Interviewer: How does a nanobody grip a site that mixes exposed strand backbone, greasy side chains and a lysine-rich helix? That is the problem posed by this UPF0033 domain-containing protein from Alphaproteobacteria.

The target sequence is: MWNLDLTGLKCPLPTLKARKALNGAPAGKQVRILADDPMAAIDLPHFVAGSKHRLIESGRDGETLWFVIEAGGPPAPIDCPFDAVS

The starting nanobody is: QVQLVESGGGSVQAGGSLRLSCAASGYLSDFIAVGWFRQAPGKEREGVAALILFDGMRYYADSVKGRFTVSLDNAKNTVYLQMNSLKPEDTALYYCAASDDYGGDLFNPELYQYWGQGTQVTVSA

Designer: Every structure and binding effect here comes from computation, not experiment. Numbering runs sequentially along each chain, with no antibody scheme.

Interviewer: Take the binder swap D30T. D30, in CDR1, makes a backbone hydrogen bond to target W2. What happens to affinity?

Designer: Predicted affinity holds steady, so the starting design remains the current lead. T30 makes the same bond, which presumably has little need of a particular side chain.

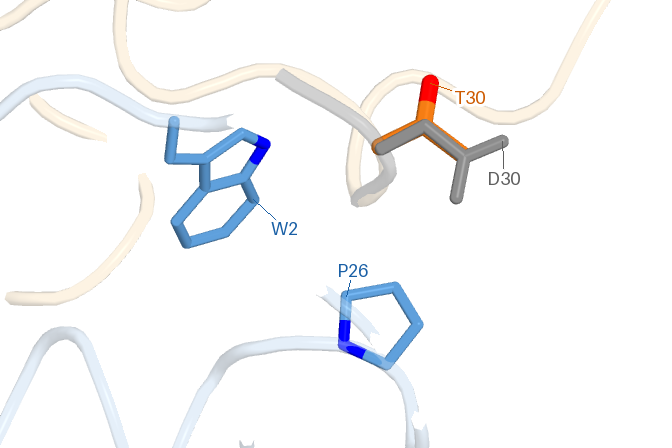
D30T near target W2 and P26, with the old side chain gray, the new one orange and target residues blue. Only one of the repeated predictions is pictured each time, with dashes for its possible hydrogen bonds; the text follows the consensus of the predictions, so the two can differ.

Interviewer: Now S29L with D100A. S29, in CDR1, grazes target W2, G24 and P26. D100, in CDR3, rests against W2 and pairs backbones with target N3. Is this mutant neutral?

Designer: No, it's predicted to be detrimental, and we drop it. L29 only brushes W2 and P26, while A100 keeps the backbone bond but loses the W2 contact. Either swap could be responsible.

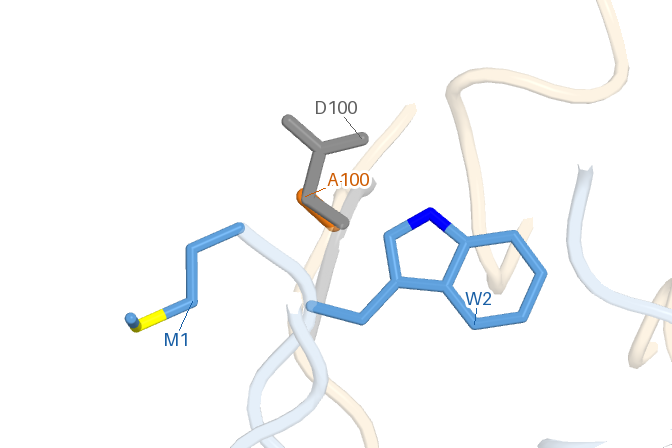
D100A beside target M1 and W2.

Interviewer: Next come F31Y and D101N. F31 lightly touches target W2, and D101 hydrogen-bonds to target N3. Gain, loss or neutral?

Designer: A predicted gain, and this mutant becomes the current lead. Y31 still just skims W2 and N101 still bonds to N3, so the contacts don't explain it. The pair adds a hydroxyl and removes a negative charge, but I can't credit either alone.

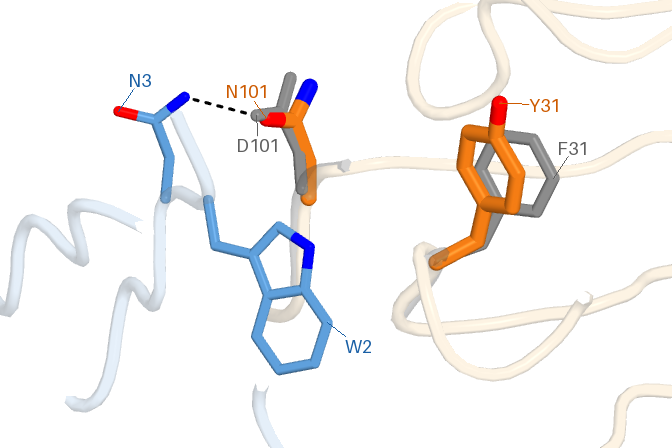
D101N and F31Y with target W2 and N3.

Interviewer: What does S29N do to affinity, given the serine's faint contact with target W2, G24 and P26?

Designer: Essentially nothing in the prediction, so serine stays. N29 grazes the same three residues, suggesting a rim position with room for another small polar group.

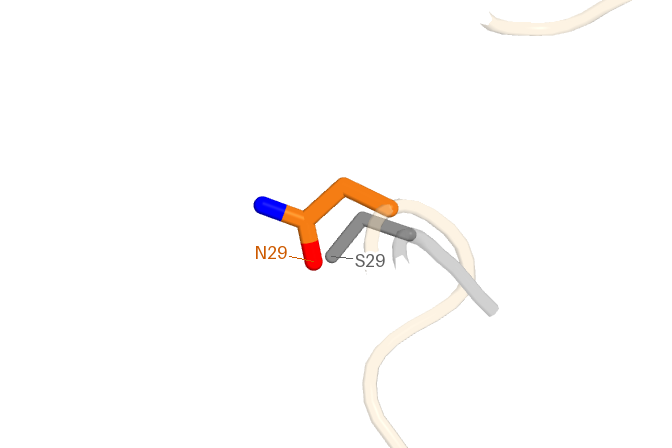
S29N, with no target residue close enough to be drawn.

Interviewer: D100S replaces the aspartate that leans on target W2 and pairs with N3. Is that neutral?

Designer: Yes, neutral as modelled, and we keep aspartate. S100 holds the backbone bond and gives up the W2 contact. That contact therefore looks dispensable, and losing it probably doesn't explain the S29L and D100A result.

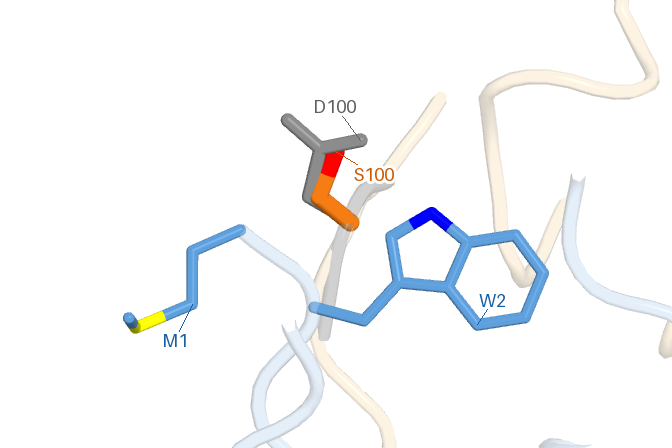
D100S beside target M1 and W2.

Interviewer: How would you label N101R, which replaces the asparagine hydrogen-bonded to target N3?

Designer: Computationally neutral, so N101 stays. R101 only glances off N3, and binder F54 loses contact with target K17. Neither contact seems decisive by itself.

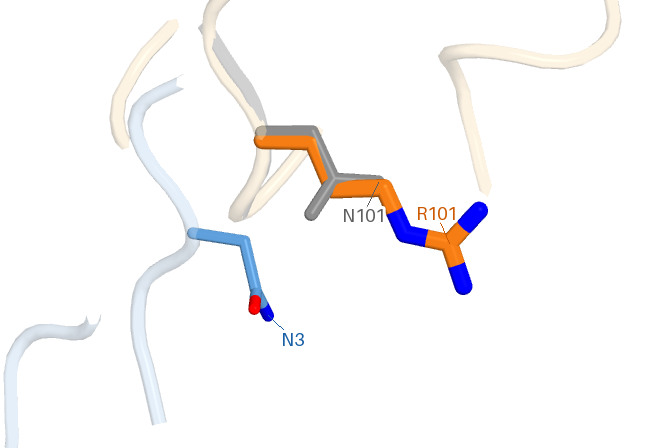
N101R next to target N3.

Interviewer: F54 itself, in CDR2, lies against K17, K20 and A21 on the target helix. Where does affinity go with F54Q?

Designer: Predicted affinity falls sharply, and the swap is rejected. No reliable binding arrangement emerges, so I can't describe new contacts. Lysines have long hydrocarbon stems, and with alanine they likely form a surface better suited to a phenyl ring than to a polar amide.

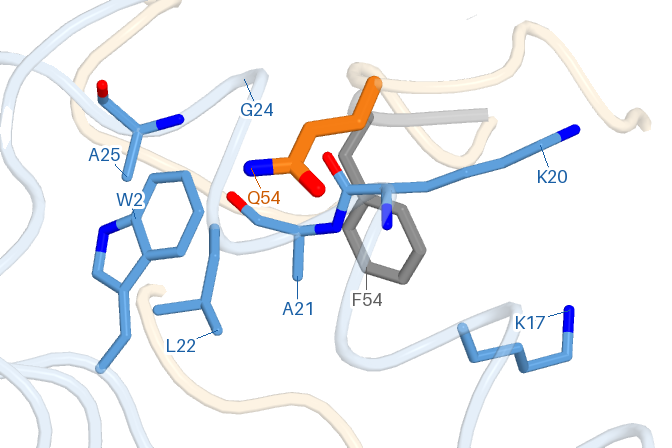
F54Q laid onto the earlier design's pose, near target W2, K17, K20 and A21.

Interviewer: Its neighbor D55 forms a salt bridge with target K17. Is D55S a neutral change?

Designer: No, it's strongly detrimental in the model, so D55 stays. S55 settles against target K20, the salt bridge disappears, and F54 loses K17 too. The carboxylate may both offset the lysine's charge and hold its stem beside the ring.

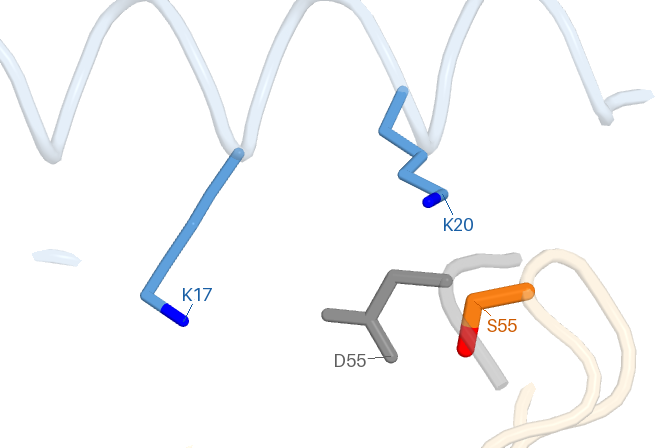
D55S with target K17 and K20.

Interviewer: Y102, in CDR3, pairs backbones with target N3 and D5, nestles against L4, L6 and K17, and hydrogen-bonds to K17. Is Y102R a gain, a loss or neutral?

Designer: A large predicted loss, with no trustworthy pose, and it is discarded. Arginine would put a flexible, positive side chain among two leucines and a lysine, which probably spoils both fit and charge balance.

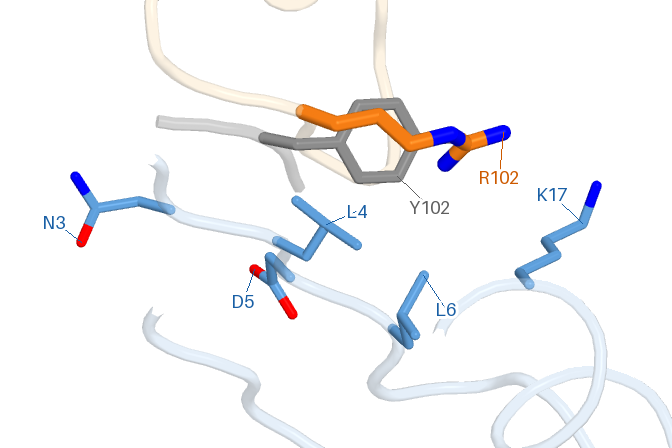
Y102R among target N3, L4, D5, L6 and K17.

Interviewer: Consider S29M with I32M. S29 sits at the rim, and in the current lead I32, also in CDR1, presses against target W2. What happens to affinity?

Designer: It is predicted to drop steeply, and neither swap survives. The model can't place this mutant with confidence. Methionine is longer than both originals, so crowding is plausible, but the two effects can't be separated.

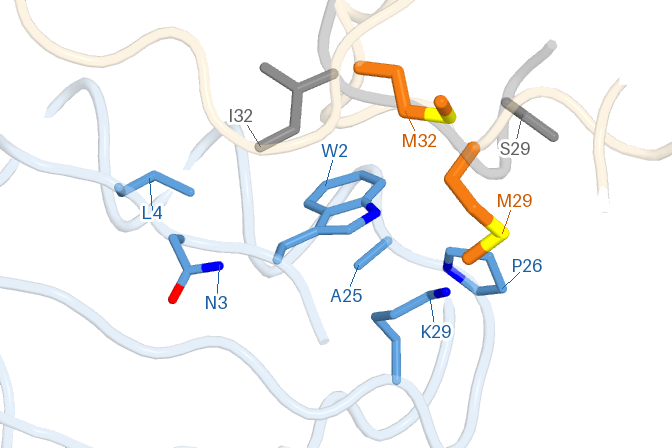
S29M and I32M laid onto the earlier design's pose, near target W2, L4 and P26.

Interviewer: D55L puts a hydrophobic side chain where the aspartate pairs with target K17. Is that neutral?

Designer: No, it's predicted to hurt, though less than serine, and we keep aspartate. L55 lies against target K20, and again both the salt bridge and the F54 contact with K17 go. Leucine may recover something along the K20 stem, but apparently not enough to replace the charge.

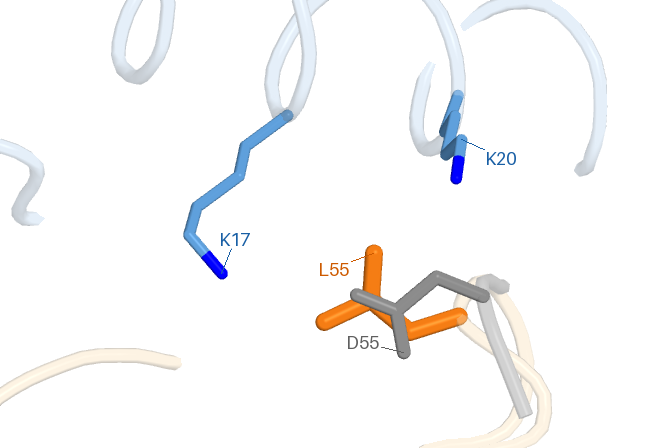
D55L with target K17 and K20.

Interviewer: G104, in CDR3, has no consistent contact with the target. What label does G104K get?

Designer: Gain, by prediction, and it joins the current lead. K104 reaches T7 in a target loop, lying against it and hydrogen-bonding to it. That added contact likely accounts for the improvement. Binder Y102 loses its hydrogen bond to target K17, so that bond seems expendable.

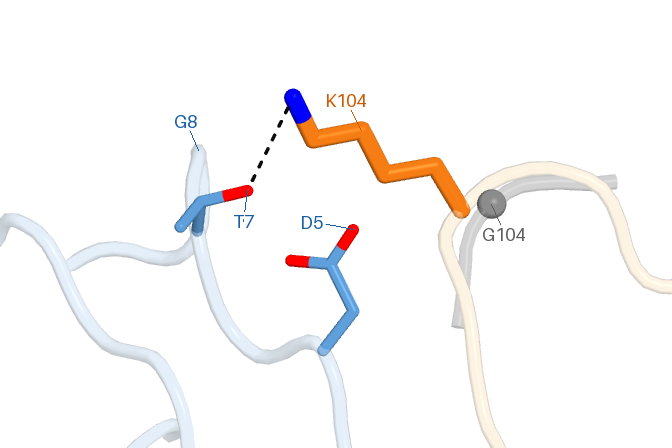
G104K near target D5, T7 and G8.

Interviewer: In this lead, I32 touches target W2 and L4. How does affinity respond to I32W?

Designer: Modelled affinity plunges, so we leave it out. There is no credible pose to inspect, but the bulky indole probably doesn't fit the space beside the target strand.

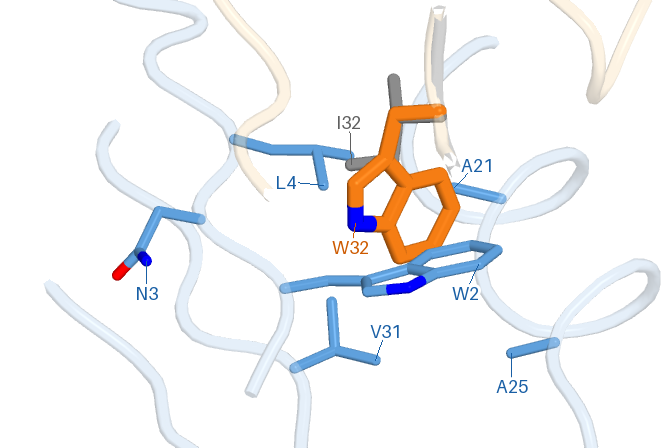
I32W laid onto the earlier design's pose, near target W2, L4, A21 and A25.

Interviewer: Now D30R with F54I. D30 has its backbone bond to target W2, and F54 covers target K17, K20 and A21. Is the pair neutral?

Designer: No, it's predicted to be very damaging, and both are dropped. R30 keeps the backbone bond, while I54 touches W2 and A21 but neither lysine. Isoleucine may lack the ring's reach, though the new positive charge at 30 could also contribute.

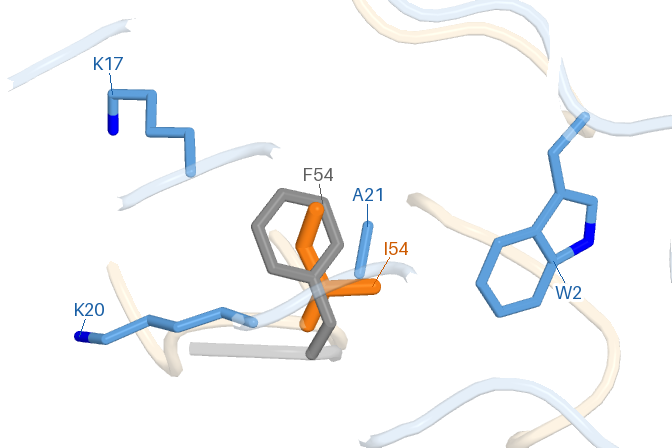
F54I with target W2, K17, K20 and A21.

Interviewer: Then S29L with Y102N. S29 skims target W2, G24 and P26. Y102 pairs with target N3 and D5 and contacts L4, L6 and K17. Gain, loss or neutral?

Designer: A heavy computed loss, and the current lead stands. L29 brushes W2 and P26. N102 keeps the N3 pairing and L4 contact and bonds to the D5 backbone, but leaves L6 and K17. Binder N101 and K104 add contacts with target N3 and the T7 backbone, yet F54 and D55 both lose K17. I suspect the missing ring, although S29L may share the cost.

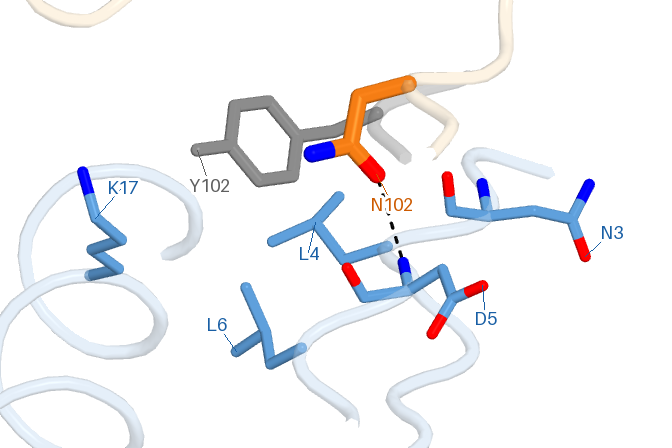
Y102N among target N3, L4, D5, L6 and K17.

Interviewer: And D30S with Y102H? These replace the aspartate bonded to target W2 and that same tyrosine. What happens to affinity?

Designer: It falls a long way in the prediction, so neither carries forward. S30 keeps its bond. H102 retains both backbone pairings and the L4 contact, but misses L6 and K17. Since threonine is tolerated at 30, the smaller, more polar ring at 102 is the likelier cause, though it isn't isolated.

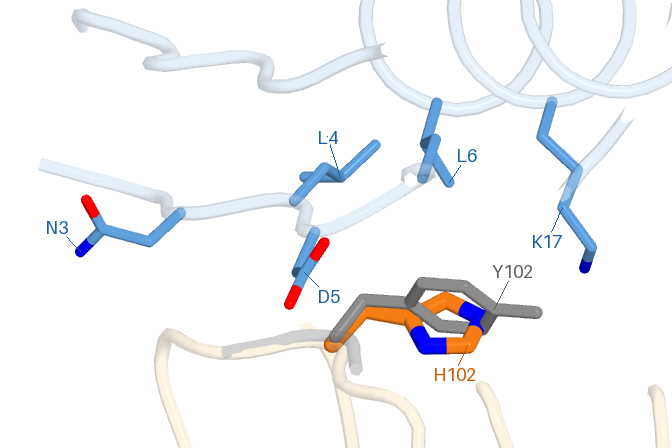
Y102H among target N3, L4, D5, L6 and K17.

Interviewer: I32V trims one carbon from the side chain touching target W2 and L4. Is it neutral?

Designer: No, it's predicted to be beneficial, and becomes the current lead. V32 touches the same two residues, so the contacts alone don't show why. A tight space would fit this result and those with tryptophan and methionine.

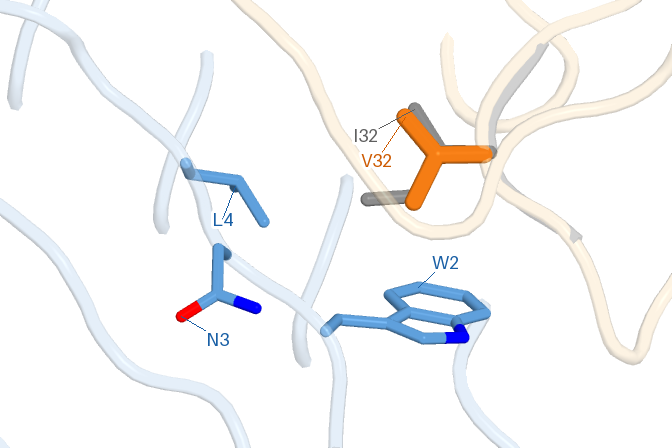
I32V beside target W2, N3 and L4.

Interviewer: Which design comes out best overall?

Designer: That one, carrying F31Y, I32V, D101N and G104K. Its modelled interface is confident, and it is predicted to bind far better than the start.

Its sequence is: QVQLVESGGGSVQAGGSLRLSCAASGYLSDYVAVGWFRQAPGKEREGVAALILFDGMRYYADSVKGRFTVSLDNAKNTVYLQMNSLKPEDTALYYCAASDNYGKDLFNPELYQYWGQGTQVTVSA

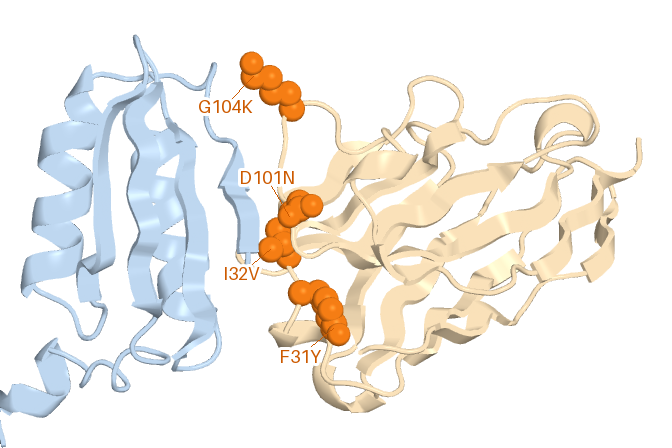
The whole final complex, with the target pale blue, the binder pale orange and side chains that differ from the start as orange spheres.

Interviewer: So what does this target want from a binder?

Designer: The predictions favor backbone pairing with target N3 and D5, through binder positions 100 and 102, plus a large aromatic at 102 spanning target L4, L6 and K17. Against the helix, they favor phenylalanine at 54 and a negative charge at 55 for K17. Position 32 does best with compact valine against target W2 and L4, and lysine at 104 extends the interface to target T7. Tyrosine at 31 and asparagine at 101 are favored as a pair.

Positions 29, 30 and 100 each tolerate a small polar replacement. The predictions argue against bulk at 32, removing the charge at 55, and trading the rings at 54 and 102 for smaller or more polar side chains.